Engineer: The surface this nanobody covers is mostly strands, with helical patches, on a DUF424 domain-containing protein from the TACK group.

Target: MAGLALDDVWVKVHKQGKQVLVAICDADLLGKEIKHGDVTIRITERFYGGFLTDIEEALRLMEEATSANLIGTKIVEAAVKRGFIHREAVVEIASIPHAMMVKV

Starting nanobody: EVQLVESGGGLVKPGGSLRLSCAASGFTFSNYYLAWFRQAPGKEREFVSAITTGGASSYADSVKGRFTISRDNAKNSLYLQMNSLRAEDTAVYYCAAQPIDFGDDDNPFLNVWGQGTLVTVSS

The two are predicted to dock like this:
Amino acid sequence: MAGLALDDVWVKVHKQGKQVLVAICDADLLGKEIKHGDVTIRITERFYGGFLTDIEEALRLMEEATSANLIGTKIVEAAVKRGFIHREAVVEIASIPHAMMVKV
Amino acid sequence: EVQLVESGGGLVKPGGSLRLSCAASGFTFSNYYLAWFRQAPGKEREFVSAITTGGASSYADSVKGRFTISRDNAKNSLYLQMNSLRAEDTAVYYCAAQPIDFGDDDNPFLNVWGQGTLVTVSS
Repeated sequence: MAGLALDDVWVKVHKQGKQVLVAICDADLLGKEIKHGDVTIRITERFYGGFLTDIEEALRLMEEATSANLIGTKIVEAAVKRGFIHREAVVEIASIPHAMMVKV
Repeated sequence: EVQLVESGGGLVKPGGSLRLSCAASGFTFSNYYLAWFRQAPGKEREFVSAITTGGASSYADSVKGRFTISRDNAKNSLYLQMNSLRAEDTAVYYCAAQPIDFGDDDNPFLNVWGQGTLVTVSS
């Protein structure tokens, strides 16, 4: 594989003042469009397209952030298993799971 | 500028109802994941409900069947209908928006939280 592993995810760190948002998507989703009802949702490089890493490092970065935005079966299921996301809070967008994490 | 303002909180007796509203401005509603959270005194902020851009929703087990989340794209507003209120629902309720995609926004905002609206259920 040309630098892409099965567990790889894209991570982009967004900083604004004291907020640190970590946007994470499964590696195969970057650049795709998802149609949901009358809207098109784009999994864009601007929001998710930082660097590739594995799920464990992405979860560590997420744990250190003030918030996270997760899209994709791999990252969302991993975050649920590790207790960062309640399963009840997962919403599916065209059968692709999406979740928000916010530290209190 | 991106802004969320909650309203509709107040004092209500157990078994009563309230409808919370959250008005959003400064963003394209279709690009945001919207949610309600609450924080009771001395507790961590907890998830209540979320709704996607297309209207699919989820709820915490503690409120399922009693609370209904909705959004009105034309009014740029998020709602929470709360029925059969209990003392344990007493909390400050926050609406939240998180971008899925920045779109064409030259100065995107990462997370938007409202200031909160107090709901008190007094037995």

Analyst: Structures and outcomes here are inferred from computer predictions, not measured. Numbering is sequential along each chain, with no antibody scheme.

Engineer: Binder Phe109, in CDR3, only grazes target Gln16. Is the effect of F109P on affinity positive, negative, or null?

Analyst: Positive and large, as predicted, so this candidate becomes the parent sequence. Proline also just grazes Gln16, which gains a hydrogen bond from binder Asn107, while binder Phe37 leaves target Met100. Removing an underused aromatic ring may let the loop settle.

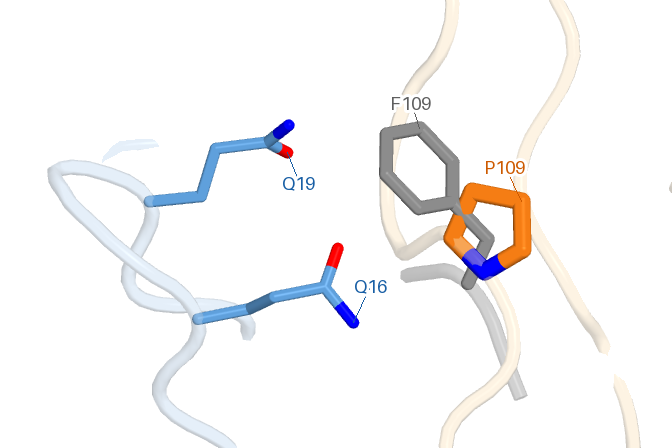
F109P near target Gln16 and Gln19, with the old side chain gray, the new orange and target residues blue. In every panel, a dashed line is a polar contact in that particular model; some don't hold up in repeat predictions, and the text doesn't count them.

Engineer: Binder Gln98, in CDR3, lies against target Leu21 and Met100 and hydrogen-bonds to Asn69 and the Ala68 backbone. So if I introduce Q98V, does binding go down?

Analyst: No, predicted binding holds steady, and the parent sequence stays. Valine meets target Ser67, Met100 and Val102, perhaps offsetting lost hydrogen bonds with packing.

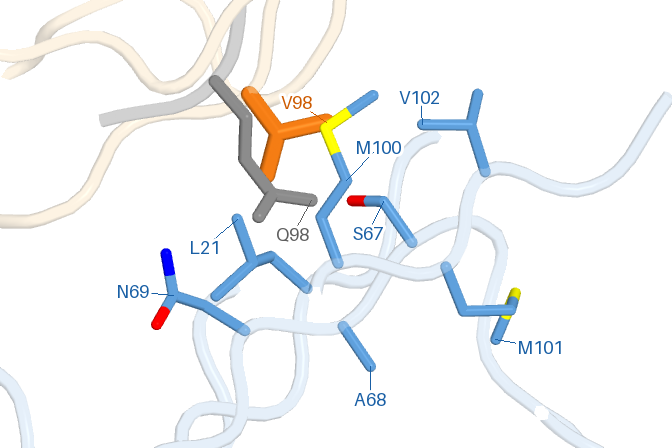
Q98V near target Ser67, Asn69, Met100 and Val102.

Engineer: Binder Asp101, in CDR3, hydrogen-bonds to target Thr44. What's the effect of D101Y on binding?

Analyst: Negative, by prediction. Tyrosine rests against target Ile41 instead, which apparently cannot make up for the short polar link.

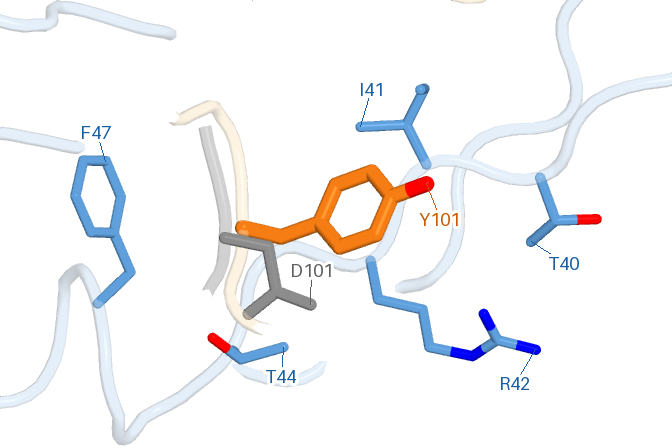
D101Y near target Ile41, Arg42 and Thr44.

Engineer: In the binder's CDR3, Ile100 skims target Ile41, Phe47, Tyr48, Asn69 and His98, while Phe102 presses against target His14, Arg46 and Phe47. If I100N+F102D were made, would it lose grip?

Analyst: Yes, its modelled grip loosens greatly, and no reliable bound arrangement emerges. Trading a packed ring for a charge may be responsible, but this candidate cannot separate the replacements.

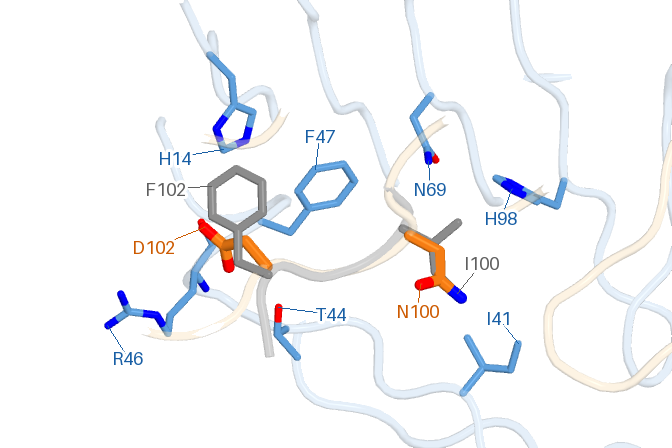
I100N+F102D near target His14, Arg46, Phe47 and Asn69.

Engineer: Binder Leu110, in CDR3, nestles among target His14, Lys15, Gln16, Gln19 and Leu21. Does L110Y make this a weaker binder?

Analyst: Yes, far weaker in the prediction, with no dependable placement on the target. Tyrosine is probably too bulky or polar for this niche.

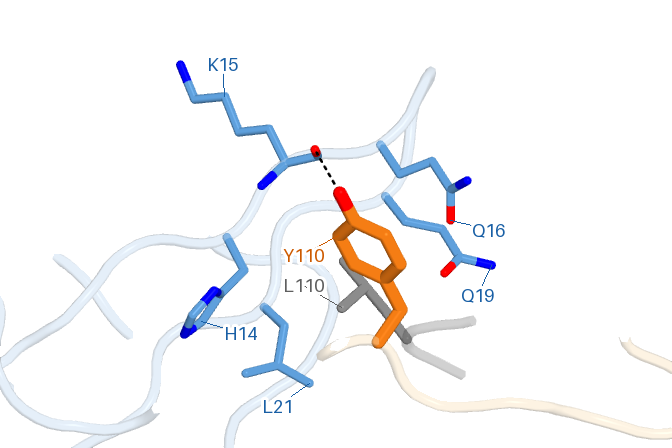
L110Y near target His14, Gln16 and Leu21.

Engineer: Back at binder Asp101, bonded to target Thr44, is the effect of D101H positive, negative, or null?

Analyst: Strongly negative for computed affinity, leaving the complex too uncertain to read contacts from. Both rings fare worse than aspartate, suggesting that a small acidic group suits this spot near target Arg42.

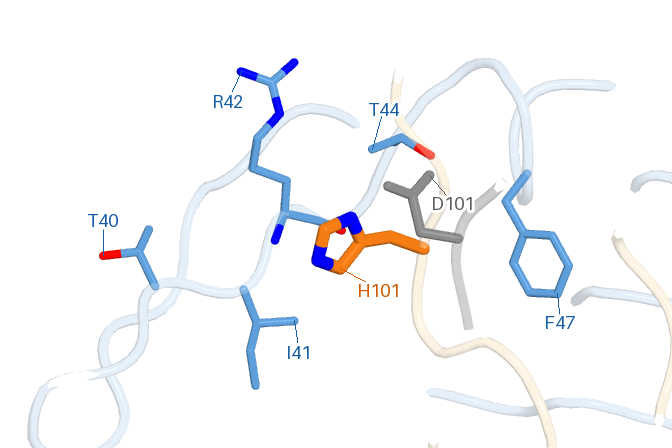
D101H near target Arg42 and Thr44.

Engineer: Binder Gln98 still bonds to target Ala68 and Asn69. If I introduce Q98A, does binding go down?

Analyst: Yes, predicted binding drops. Alanine touches only target Met100, and binder Asp101 and Leu110 each lose hydrogen bonding. Unlike valine, it seems too small to compensate through packing.

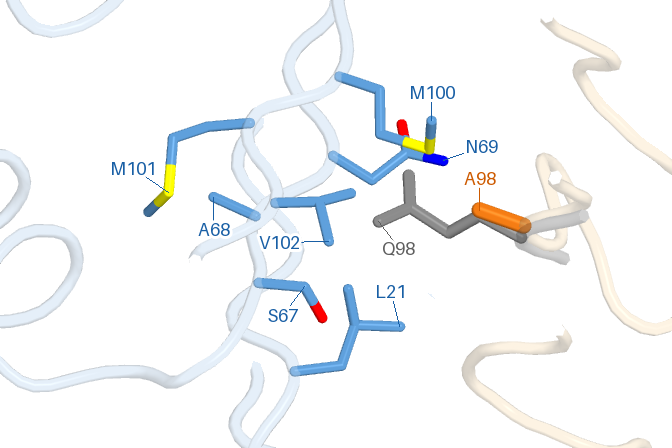
Q98A near target Ala68, Asn69 and Met100.

Engineer: Binder Tyr33, in CDR1, covers target His98, Ala99 and Met100, and binder Pro109 brushes target Gln16. What's the effect of Y33R+P109R on binding?

Analyst: Negative, as modelled. Arg33 keeps that packing and bonds to the target's Ala89 backbone, while Arg109 still brushes Gln16, which loses its bond to binder Asn107. Added positive charge may be unwelcome, but neither replacement can be blamed alone.

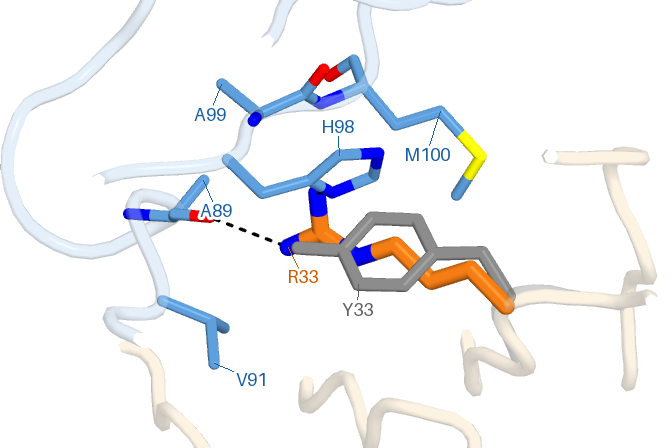
Y33R near target Ala89, His98 and Met100.

Engineer: Binder Leu110 fills the niche between target His14 and Leu21. Would an L110D variant lose grip?

Analyst: Yes, its expected grip loosens sharply, with no trustworthy bound structure. Together with tyrosine, this suggests a need for a medium-sized hydrophobic side chain.

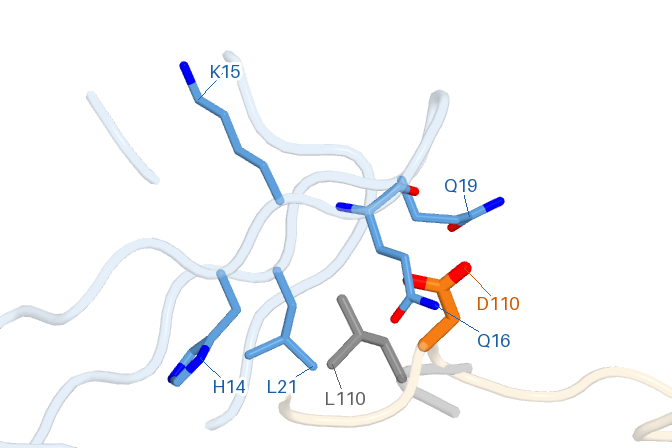
L110D near target His14, Gln19 and Leu21.

Engineer: Binder Gly54, in CDR2, hardly reaches target His36 and Val39, and binder Ile100 sits loosely by target Asn69 and His98. I wonder whether G54V+I100N makes a weaker binder.

Analyst: Not weaker; predicted stronger, in fact, and it becomes the parent sequence. Val54 fits against target His36, Val39, Ile41 and Ile93, while Asn100 hydrogen-bonds to target Asn69 and His98. Either the hydrophobic filling or the polar pairing could help. Asn100's presence here also points to F102D as the likelier cause of the earlier loss.

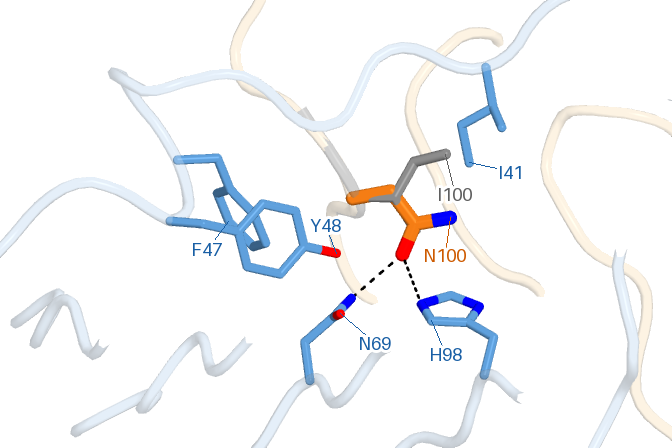
I100N near target Asn69 and His98.

Engineer: Binder Pro109 still only skims target Gln16. Is the effect of P109H positive, negative, or null?

Analyst: Null for predicted affinity, so proline stays. Histidine makes the same faint contact, which suggests the earlier gain owes more to removing phenylalanine than to proline's rigidity.

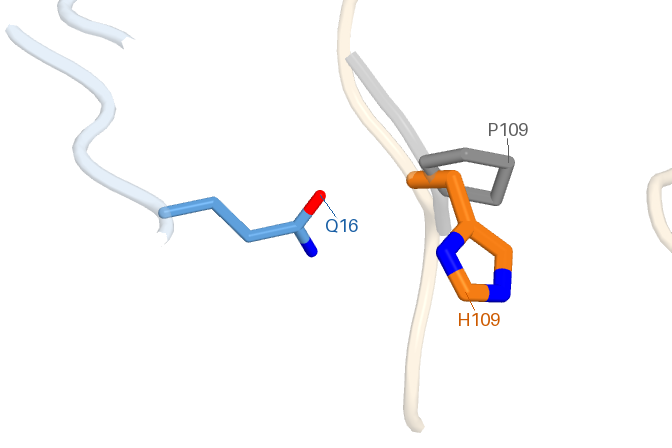
P109H beside target Gln16.

Engineer: Binder Gly55, in CDR2, lightly touches target His36. If I introduce G55E, does binding go down?

Analyst: No, computed binding holds steady, and glycine stays. Glutamate finds no lasting partner on the target and probably faces solvent.

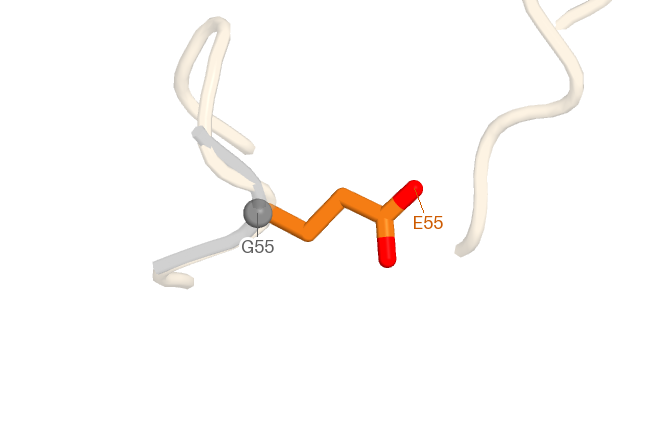
G55E, with no target residue close enough to draw.

Engineer: Binder Val54 sits against target His36, Val39, Ile41 and Ile93. What does V54F do to binding?

Analyst: Negative is the prediction. Phenylalanine keeps Val39 and Ile41 but loses the others, and some framework packing goes too. The ring likely overfills the patch.

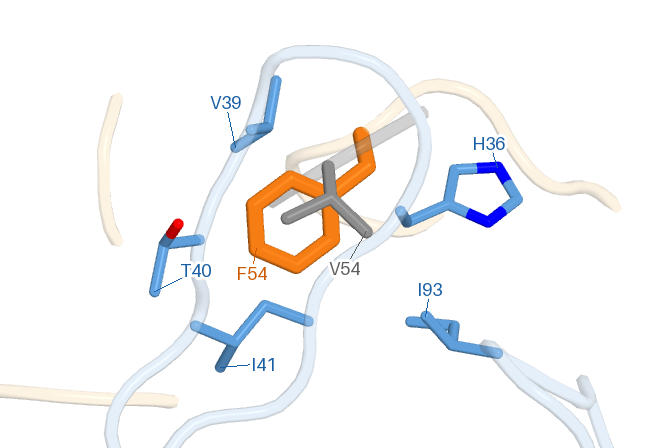
V54F near target His36, Val39, Ile41 and Ile93.

Engineer: Binder Asn100 bonds to target Asn69 and His98, and binder Phe102 meets target His14, Arg46 and Phe47. Would N100Q+F102P lose grip?

Analyst: Yes, its modelled grip loosens. Of those partners, Gln100 keeps only His98 and Pro102 only Phe47. Neighboring hydrogen bonds to target Thr44 and Arg46 also vanish, so the loop may shift, through either replacement or both.

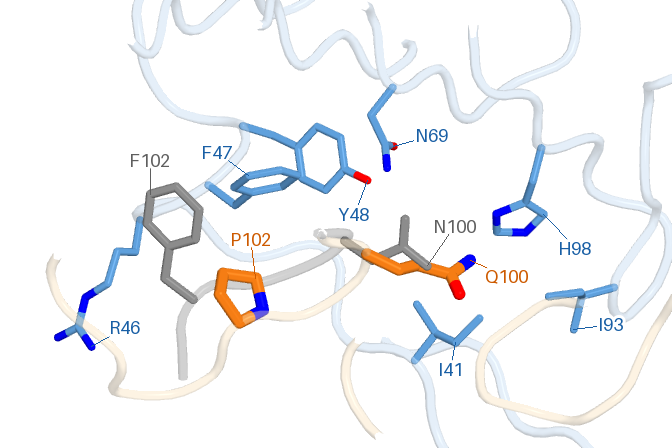
N100Q+F102P near target Arg46, Phe47, Asn69 and His98.

Engineer: Binder Thr52, in CDR2, rests on target Val91 and Ile93. Does T52F make a weaker binder?

Analyst: Not weaker, just about equivalent by prediction, so threonine stays. The ring reaches target Ile41 and Ile93, but binder Val54 loses most of its packing. The two seem to compete for space.

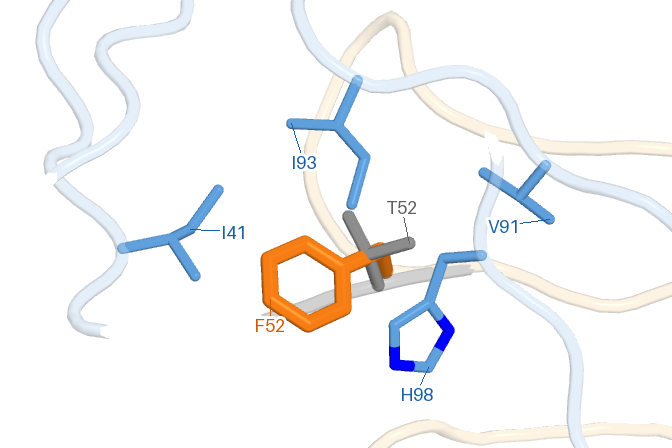
T52F near target Ile41, Val91 and Ile93.

Engineer: Binder Tyr33 lies over target His98, Ala99 and Met100 and bonds to the Ala89 backbone. Is the effect of Y33D positive, negative, or null?

Analyst: Positive for predicted affinity, making this the parent sequence. Aspartate gives up those contacts for a hydrogen bond to His98, while binder Ala35 meets Met100 and binder Ser58 bonds to the Ala89 backbone. A short polar side chain may let its neighbors approach more closely.

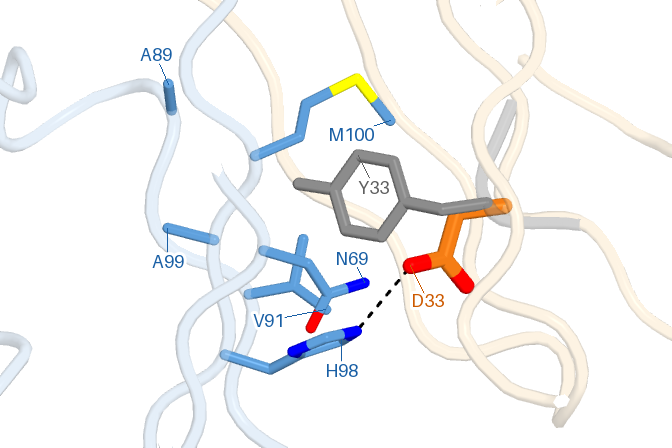
Y33D near target Ala89, His98 and Met100.

Engineer: Binder Asn111, in CDR3, hydrogen-bonds to target Ser67 and, through its backbone, target Gln19. If I introduce N111L, does binding go down?

Analyst: No, it is predicted to hold steady, and asparagine stays. Leucine exchanges those bonds for hydrophobic contact with target Val102, apparently an even trade.

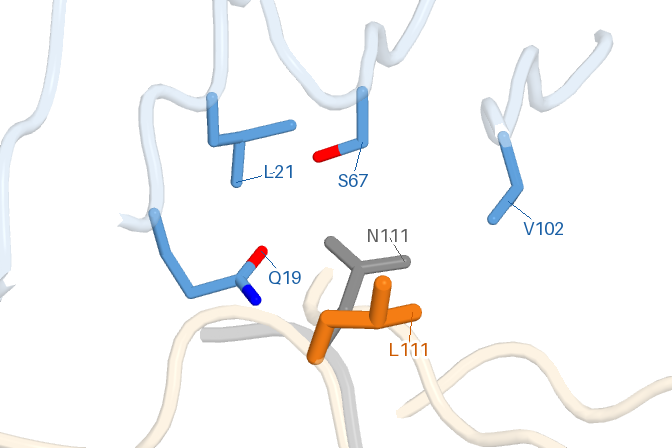
N111L near target Gln19, Ser67 and Val102.

Engineer: Which candidate is best overall?

Analyst: The one carrying Y33D+G54V+I100N+F109P, predicted to bind far better than the start.

Its sequence: EVQLVESGGGLVKPGGSLRLSCAASGFTFSNYDLAWFRQAPGKEREFVSAITTVGASSYADSVKGRFTISRDNAKNSLYLQMNSLRAEDTAVYYCAAQPNDFGDDDNPPLNVWGQGTLVTVSS

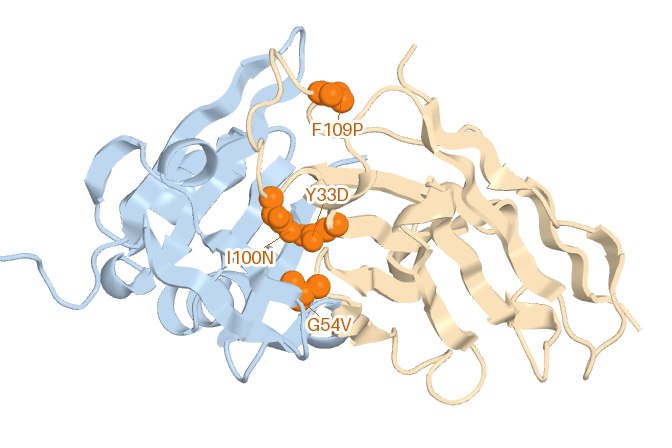
The final complex, with the target pale blue, the binder pale orange and side chains that differ from the start as orange spheres.

Engineer: What does this target want from a binder?

Analyst: The predictions favor a CDR3 with leucine at 110 beside target Leu21, aspartate at 101 for target Thr44, and probably an aromatic ring at 102 against target His14, Arg46 and Phe47. Binder position 98 needs glutamine's hydrogen bonds or valine's packing, and 109 takes proline or histidine.

They also favor a short acidic residue at binder 33 facing target His98, and a compact hydrophobic one at 54 against target Val39, Ile41 and Ile93. Binder Asn100 accompanies that valine, though its own contribution is uncertain and its hydrogen bonds are not evident in the final model. Binder positions 52, 55 and 111 show some tolerance.

On the binder, the predictions argue against tyrosine or aspartate at 110, rings at 101, alanine at 98, and phenylalanine at 54 or 109.